# A nanobody against a NIPSNAP family protein from Leisingera

The surface covered by this nanobody ran from a helix rich in charged residues, across the following loop and neighbouring strands, to the target's C-terminal tail. It offered a mixture of acidic and basic side chains, nonpolar groups and exposed backbone.

Target sequence: MLYDLRTYRCRPGTMRRQLDFYAEQGFDAQRRHLGEPLFYGSVETGDVNSYVHLWQYRDAADRQTRRAALYKDPDWLEYRTRGAAFGYQTEQHNTLLRPAAFWTPPHQD

Starting nanobody: QVQLVESGGGLVQAGGSLRLSCAASGFISRRATLAWYRQAPGKEREWVAAIYGRNGKIKYADSVKGRFTISRDNAKNTVYLQMNSLKPEDTAVYYCYVASRLPYWGQGTQVTVSA

Predicted structure:
Amino acid sequence: MLYDLRTYRCRPGTMRRQLDFYAEQGFDAQRRHLGEPLFYGSVETGDVNSYVHLWQYRDAADRQTRRAALYKDPDWLEYRTRGAAFGYQTEQHNTLLRPAAFWTPPHQD
Amino acid sequence: QVQLVESGGGLVQAGGSLRLSCAASGFISRRATLAWYRQAPGKEREWVAAIYGRNGKIKYADSVKGRFTISRDNAKNTVYLQMNSLKPEDTAVYYCYVASRLPYWGQGTQVTVSA
């Protein structure tokens, strides 16, 4: 298993607008290719103009294949175009992670 | 693991209808996205329709809106695609798709629409 922890930074005062825009126009397109995220939420302390989301893949090849399909999806391309025009996001960072041998992800209902 | 088996494909004349079924075995999270994709000869696989598990929201690609209907039967663990007013450009292999945290694909079923 391979995990992708993503941290996106927004201009101060724009994070709620970015998350609302994503919920409306980006989330469905992303999850139909990447599946359901393990977590999606905003940073409450420290770097508070940020939000984080965590995705699961079988391996690096699975990540590459599913992300390539996402970036060909017309709804995702429209979301990215509109998002670039809004300019709420200022930085993106990701960390690829492997689970510890003793850990299993929470069960999905 | 989830295994998906499609059925209901075949040959049909333009203007006709077909109903595709996708029987799933194994556990499907109620948050999973259920979808149909298709791949025409010489083209990339494209999304057709989805049911999103969190709220049951349904969406269609523009090319099929008003003609295709996705539905599910939770008791039978089955996803359907009702395809009406079929056109030759709907000719493709149709794939059932289930995504929780990881995606699962069916083997595909051929739909051929003759002029």

The structures and binding effects described here came from computation rather than experiment. Residues are numbered sequentially along each chain, not by an antibody scheme. Each variant carried one swap in the binder and was compared with its parent, the best design up to that point.

1. Versus the parent, L102F was predicted to bind far worse. In the binder's CDR3 loop, L102 had nestled among target M1, Q56, Y57 and R58. The variant could not be placed reliably on the target, so the cause remained an inference: a hollow that suited a branched leucine may have been too tight for a rigid aromatic ring.

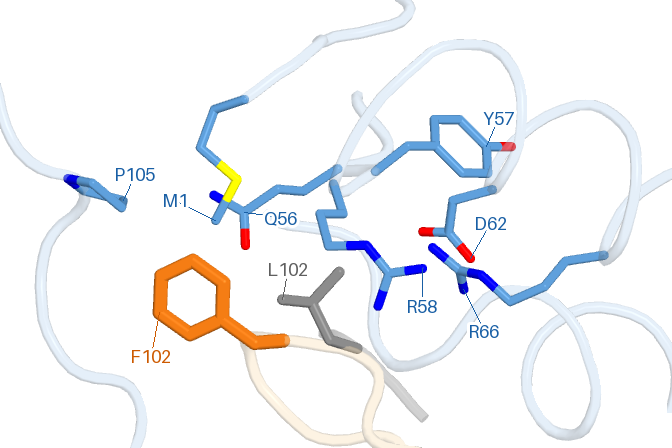
L102F near target M1, Q56, Y57 and R58, with the old side chain in gray, the new one in orange and the target's residues in blue. Throughout, dashed lines are the polar contacts of just the one model drawn; the text goes by what most predictions agree on, which may be fewer bonds.

2. Predicted binding, given S29R in CDR1, dropped. The serine had rested against target Q108 and hydrogen-bonded to the backbone of D109. No dependable arrangement emerged with arginine. Although its charge might seem to suit the acidic end of the target, its length may have disturbed a close backbone contact. The parent was retained.

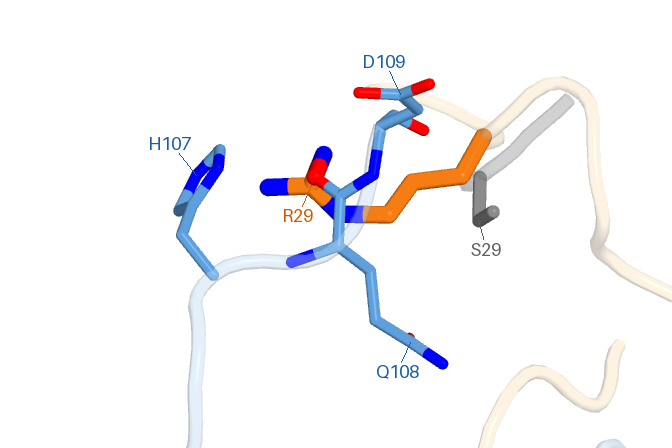
S29R beside target H107, Q108 and D109.

3. Carrying S100M in CDR3, the binder was expected to engage the target about as before. Serine and methionine made the same backbone-to-backbone hydrogen bond with target E36. Such a bond does not involve the side chain, which probably explained the tolerance. The swap was not kept.

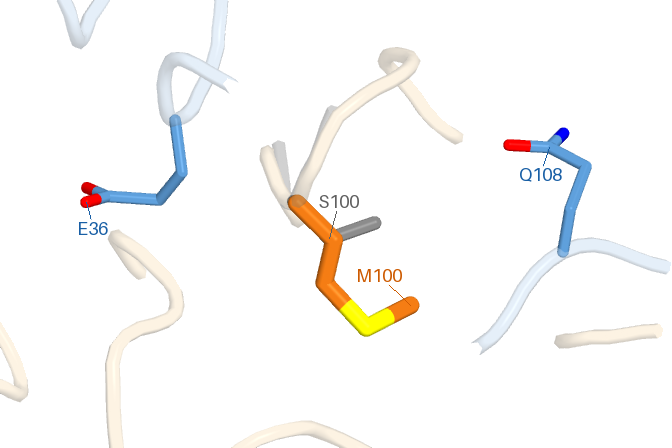
S100M with target E36 and Q108.

4. With F27K in CDR1, the modelled hold on the target was essentially unchanged. The phenylalanine had lain along target H107, Q108 and D109, whereas lysine found no lasting partner, and binder R30 also stopped leaning on D109. These contacts with the tail apparently contributed little. The parent stayed in place.

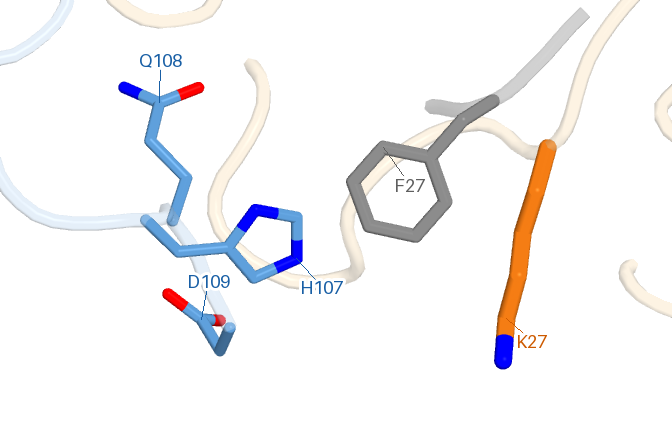
F27K alongside target H107, Q108 and D109.

5. Once the K59R variant was considered, binding was expected to stay about level with the parent. This CDR2 lysine had formed a salt bridge with target D75 while lying near the like charge of target R32. Arginine merely brushed R32. A lost attraction may have been offset by eased repulsion, or neither mattered much. Lysine was retained.

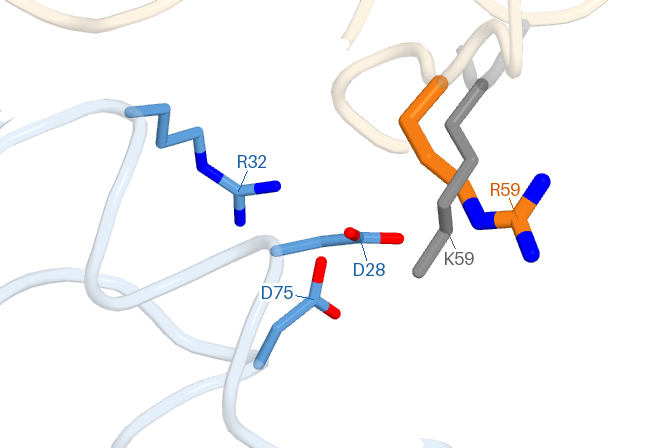
K59R among target D28, R32 and D75.

6. Versus the parent, R101K in CDR3 was predicted to bind worse. The arginine had pressed against target L38, Q56 and Q108 and hydrogen-bonded to the backbone of P106. The lysine variant yielded no trustworthy complex. Since the charge was preserved, the loss suggested a role for arginine's flat, hydrogen-bonding guanidinium group.

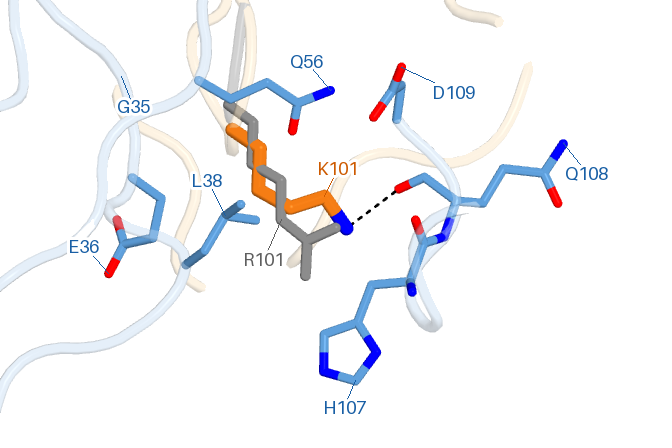
R101K near target E36, L38, Q56 and Q108.

7. Predicted binding, given T33V in CDR1, rose. Threonine had touched target R32; valine touched both R31 and R32 of the target, and binder Y52 gained a hydrogen bond to the backbone of target D28. The swap exchanged a hydroxyl for a methyl with little change in shape, which plausibly suited the hydrocarbon stems of the arginines. This variant became the parent.

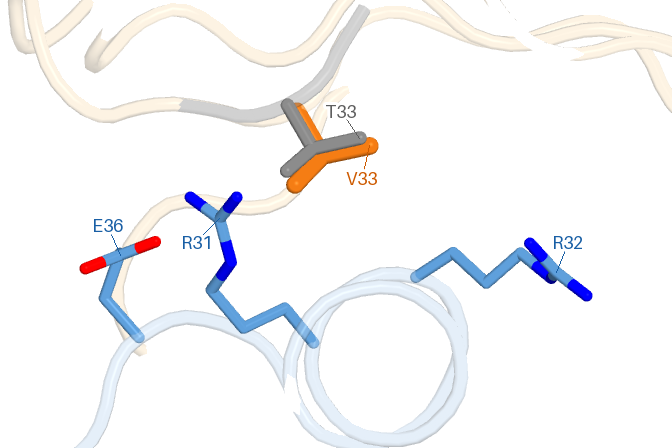
T33V with target R31, R32 and E36.

8. Bearing Y97L in CDR3, the binder was expected to engage the target less readily. Tyrosine had lain against target R32 and hydrogen-bonded to its backbone, while leucine only grazed that residue. A shorter side chain with no polar tip could not supply the bond, a likely reason for the decline. The swap was discarded.

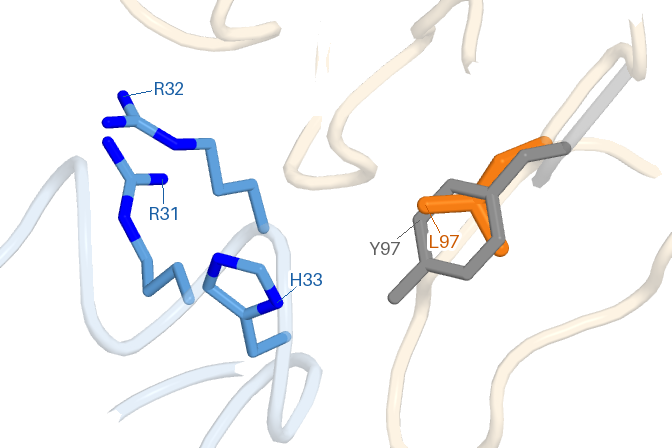
Y97L beside target R31, R32 and H33.

9. With R54K in CDR2, the modelled hold on the target remained much the same. Arginine had paired with target E36 but also sat near the positive charge of target R31. Lysine kept no consistent contact with the target. Giving up an attraction and a repulsion together may have had little net effect, and the parent was unchanged.

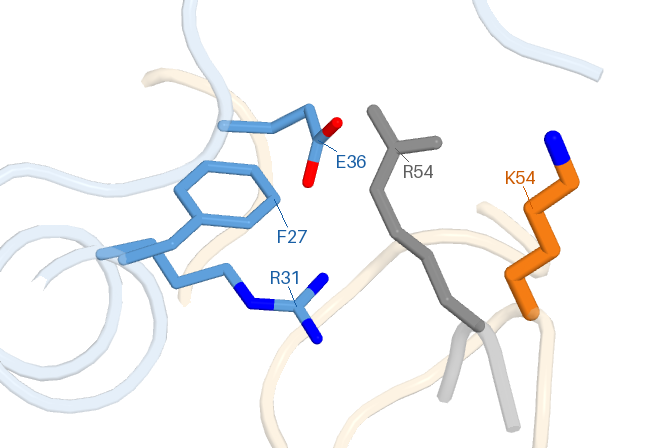
R54K near target F27, R31 and E36.

10. Once the Y97K variant was considered, binding was expected to increase relative to the parent. Lysine gave up the tyrosine's packing against target R32 but preserved the hydrogen bond to its backbone, and binder Y37, in the framework, gained a hydrogen bond to target H33. Taken with the leucine result, this suggested that position 97 needed a long hydrogen-bond donor more than a nonpolar surface. The new parent carried T33V and Y97K.

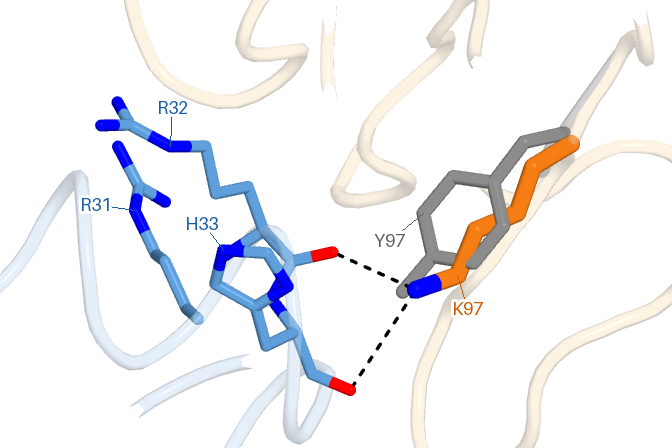
Y97K beside target R31, R32 and H33.

11. Versus the parent, V33E was predicted to bind far worse. Valine had fitted against target R31 and R32, and with glutamate the complex could no longer be modelled with confidence. Neighbouring arginines were thus no guarantee that an acid would be welcome. The site may have lacked room for the longer side chain, or shielded its charge from water without offering a well-placed partner.

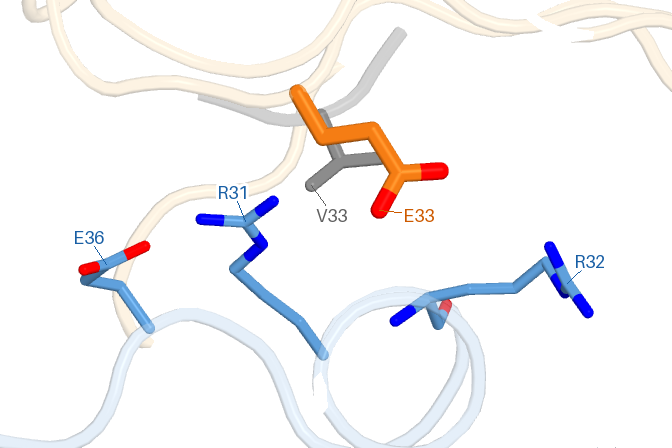
V33E with target R31, R32 and E36.

12. Predicted binding, given Y52I in CDR2, dropped steeply. The tyrosine had spread across target D28, R31 and R32, hydrogen-bonding to R32 and to the backbone of D28. The isoleucine variant had no reliable placement. It lacked both the broad ring and the hydroxyl, and either loss could have been responsible.

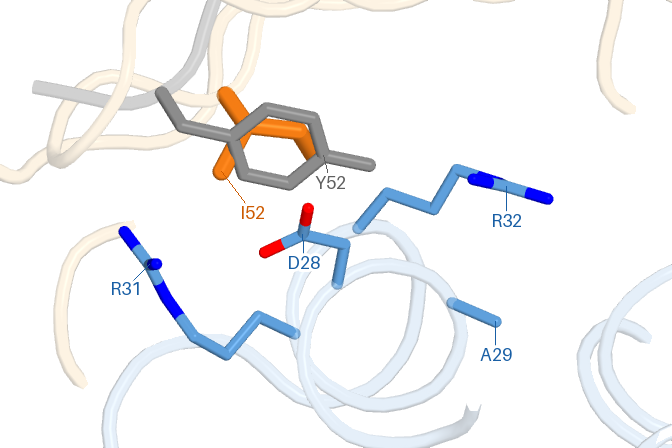
Y52I near target D28, A29, R31 and R32.

13. Carrying K59N, the binder was expected to engage the target far less readily. In the current parent, K59 lay against target D28 and formed a salt bridge with it; asparagine left the binding arrangement uncertain. Arginine had been tolerated here in an earlier parent even without a salt bridge, so the inference was a preference for length or positive charge rather than for one particular ion pair.

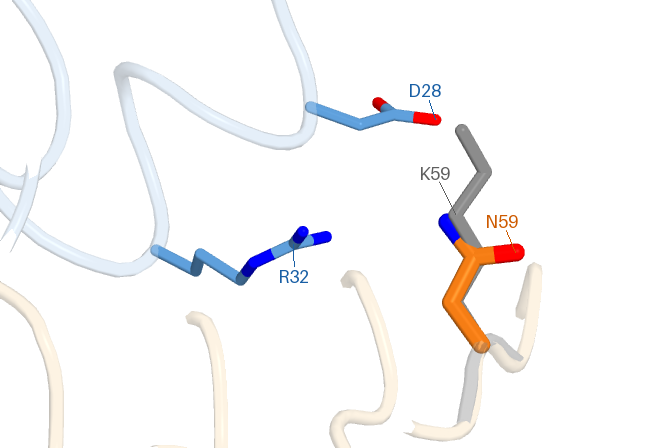
K59N, laid onto the parent's pose, with target D28 and R32.

14. With R101H, the modelled hold on the target tightened. Arginine had contacted target L38, Q56 and Q108, bonding to the backbone of P106 and, through its own backbone, to R66 and Q108. Histidine stayed against L38 and Q56 and hydrogen-bonded to Q108 and the backbone of E36, although binder S100 lost a bond to Q108. Flat and polar like guanidinium, but more compact, the ring may have fitted this site better. R101H joined T33V and Y97K in the parent.

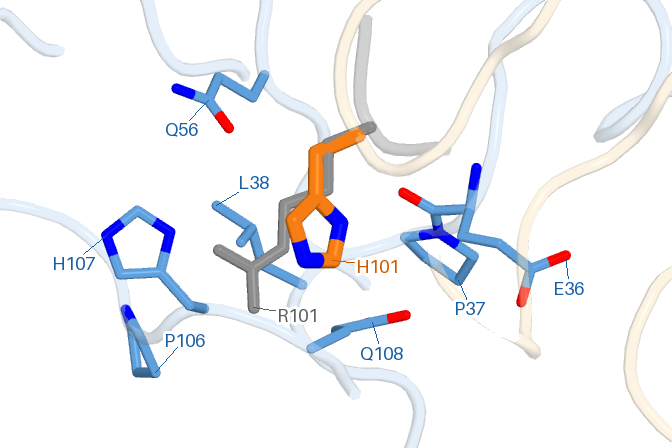
R101H among target E36, L38, Q56, P106 and Q108.

15. Once the P103V variant was considered, binding was expected to remain roughly level with the parent. At this CDR3 position, both proline and valine rested against target R66 and used their backbone to hydrogen-bond to target R58. The proline ring therefore seemed dispensable, but valine offered no advantage and was not adopted.

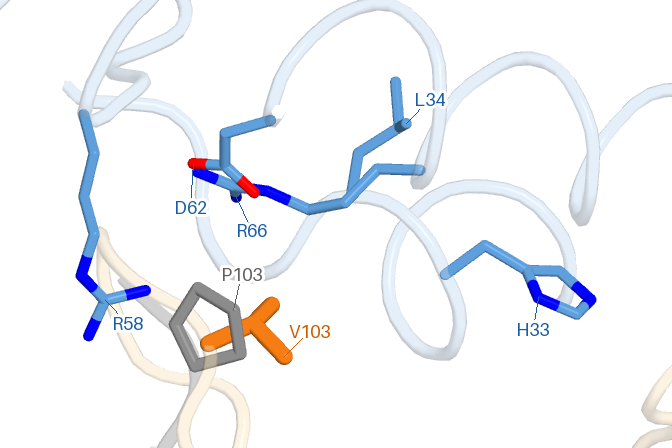
P103V near target R58, D62 and R66.

16. Versus the parent, F27L was predicted to bind about equally well. By this stage the phenylalanine only skimmed target Q108, and leucine made no persistent contact. As with the earlier lysine, there seemed to be little to lose at this edge of the interface. Phenylalanine remained.

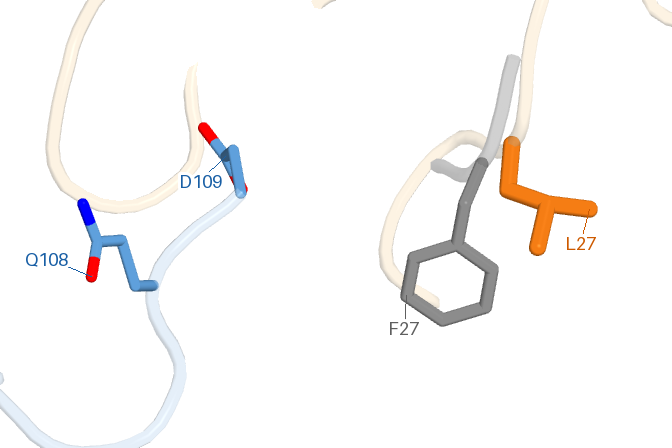
F27L beside target Q108 and D109.

17. Predicted binding, given R30K in CDR1, stayed about level. Arginine had leaned on target D109, the last residue of the chain, while lysine settled on no partner. The contact appeared to be minor, although this swap left the positive charge intact. It was not carried forward.

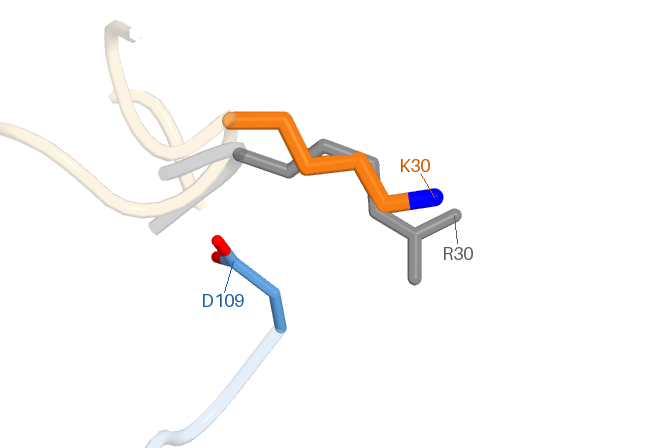
R30K with target D109.

18. Bearing R30S, the binder was expected to engage the target much as before. Serine likewise lost the contact with target D109, and it removed the charge as well. Neither length nor charge seemed important at position 30, and the parent again stood.

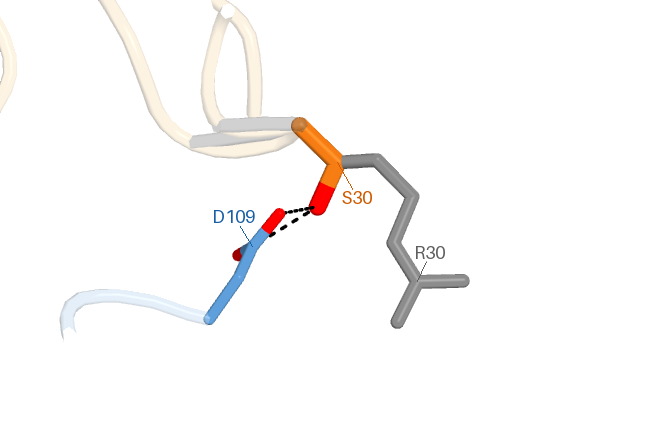
R30S with target D109.

19. With H101F, the modelled hold on the target loosened greatly. Phenylalanine lay against target E36, P37, L38 and Q108, but lacked the histidine's contact with Q56 and its hydrogen bonds to Q108 and the E36 backbone. A flat ring alone was apparently insufficient. Across the four residues seen here, the better ones combined planarity with the ability to form hydrogen bonds. Histidine was retained.

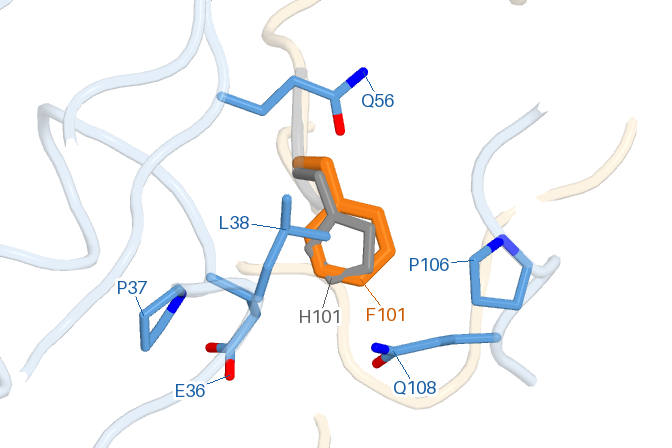
H101F among target E36, P37, L38, Q56 and Q108.

The best design overall carried T33V, Y97K and R101H. It was predicted to bind far better than the starting nanobody, with moderate confidence in the modelled interface.

Final nanobody: QVQLVESGGGLVQAGGSLRLSCAASGFISRRAVLAWYRQAPGKEREWVAAIYGRNGKIKYADSVKGRFTISRDNAKNTVYLQMNSLKPEDTAVYYCKVASHLPYWGQGTQVTVSA

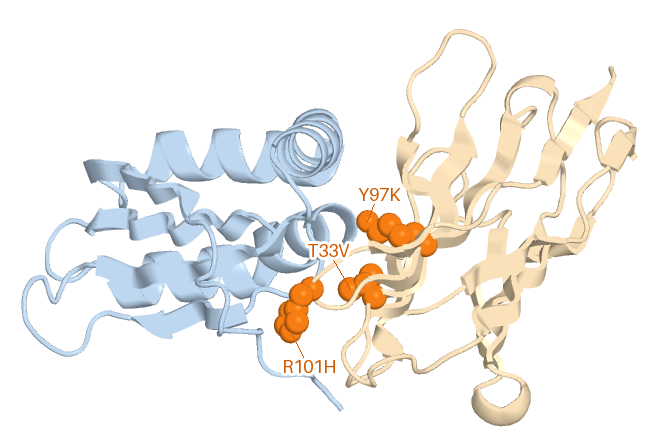
The whole final complex, with the target in pale blue, the binder in pale orange and the side chains that differ from the start as orange spheres.

Along the target helix from D28 to H33, the predictions favored a small nonpolar residue at binder position 33, tyrosine at 52 and a long basic side chain at 59. At 97 they favored a long donor able to reach the target backbone, and the final lysine bonded there to both R32 and H33. Binder Y37, W47 and K57 also met this helix, and binder E44 paired with target K72, but these positions were never varied.

Around target L38 and Q56, the predictions favored a flat, hydrogen-bonding side chain at binder position 101, with histidine the best of those tried. Leucine suited the adjoining site at 102, and serine suited the close approach to the tail at 29. Binder positions 27, 30, 54, 100 and 103 accepted the swaps tried with little predicted effect.

The changes to avoid, on these predictions, were added bulk at 29 or 102, an acid at 33, a short neutral residue at 59, lysine at 101, and nonpolar replacements that removed the hydrogen-bonding groups at 52, 97 or 101.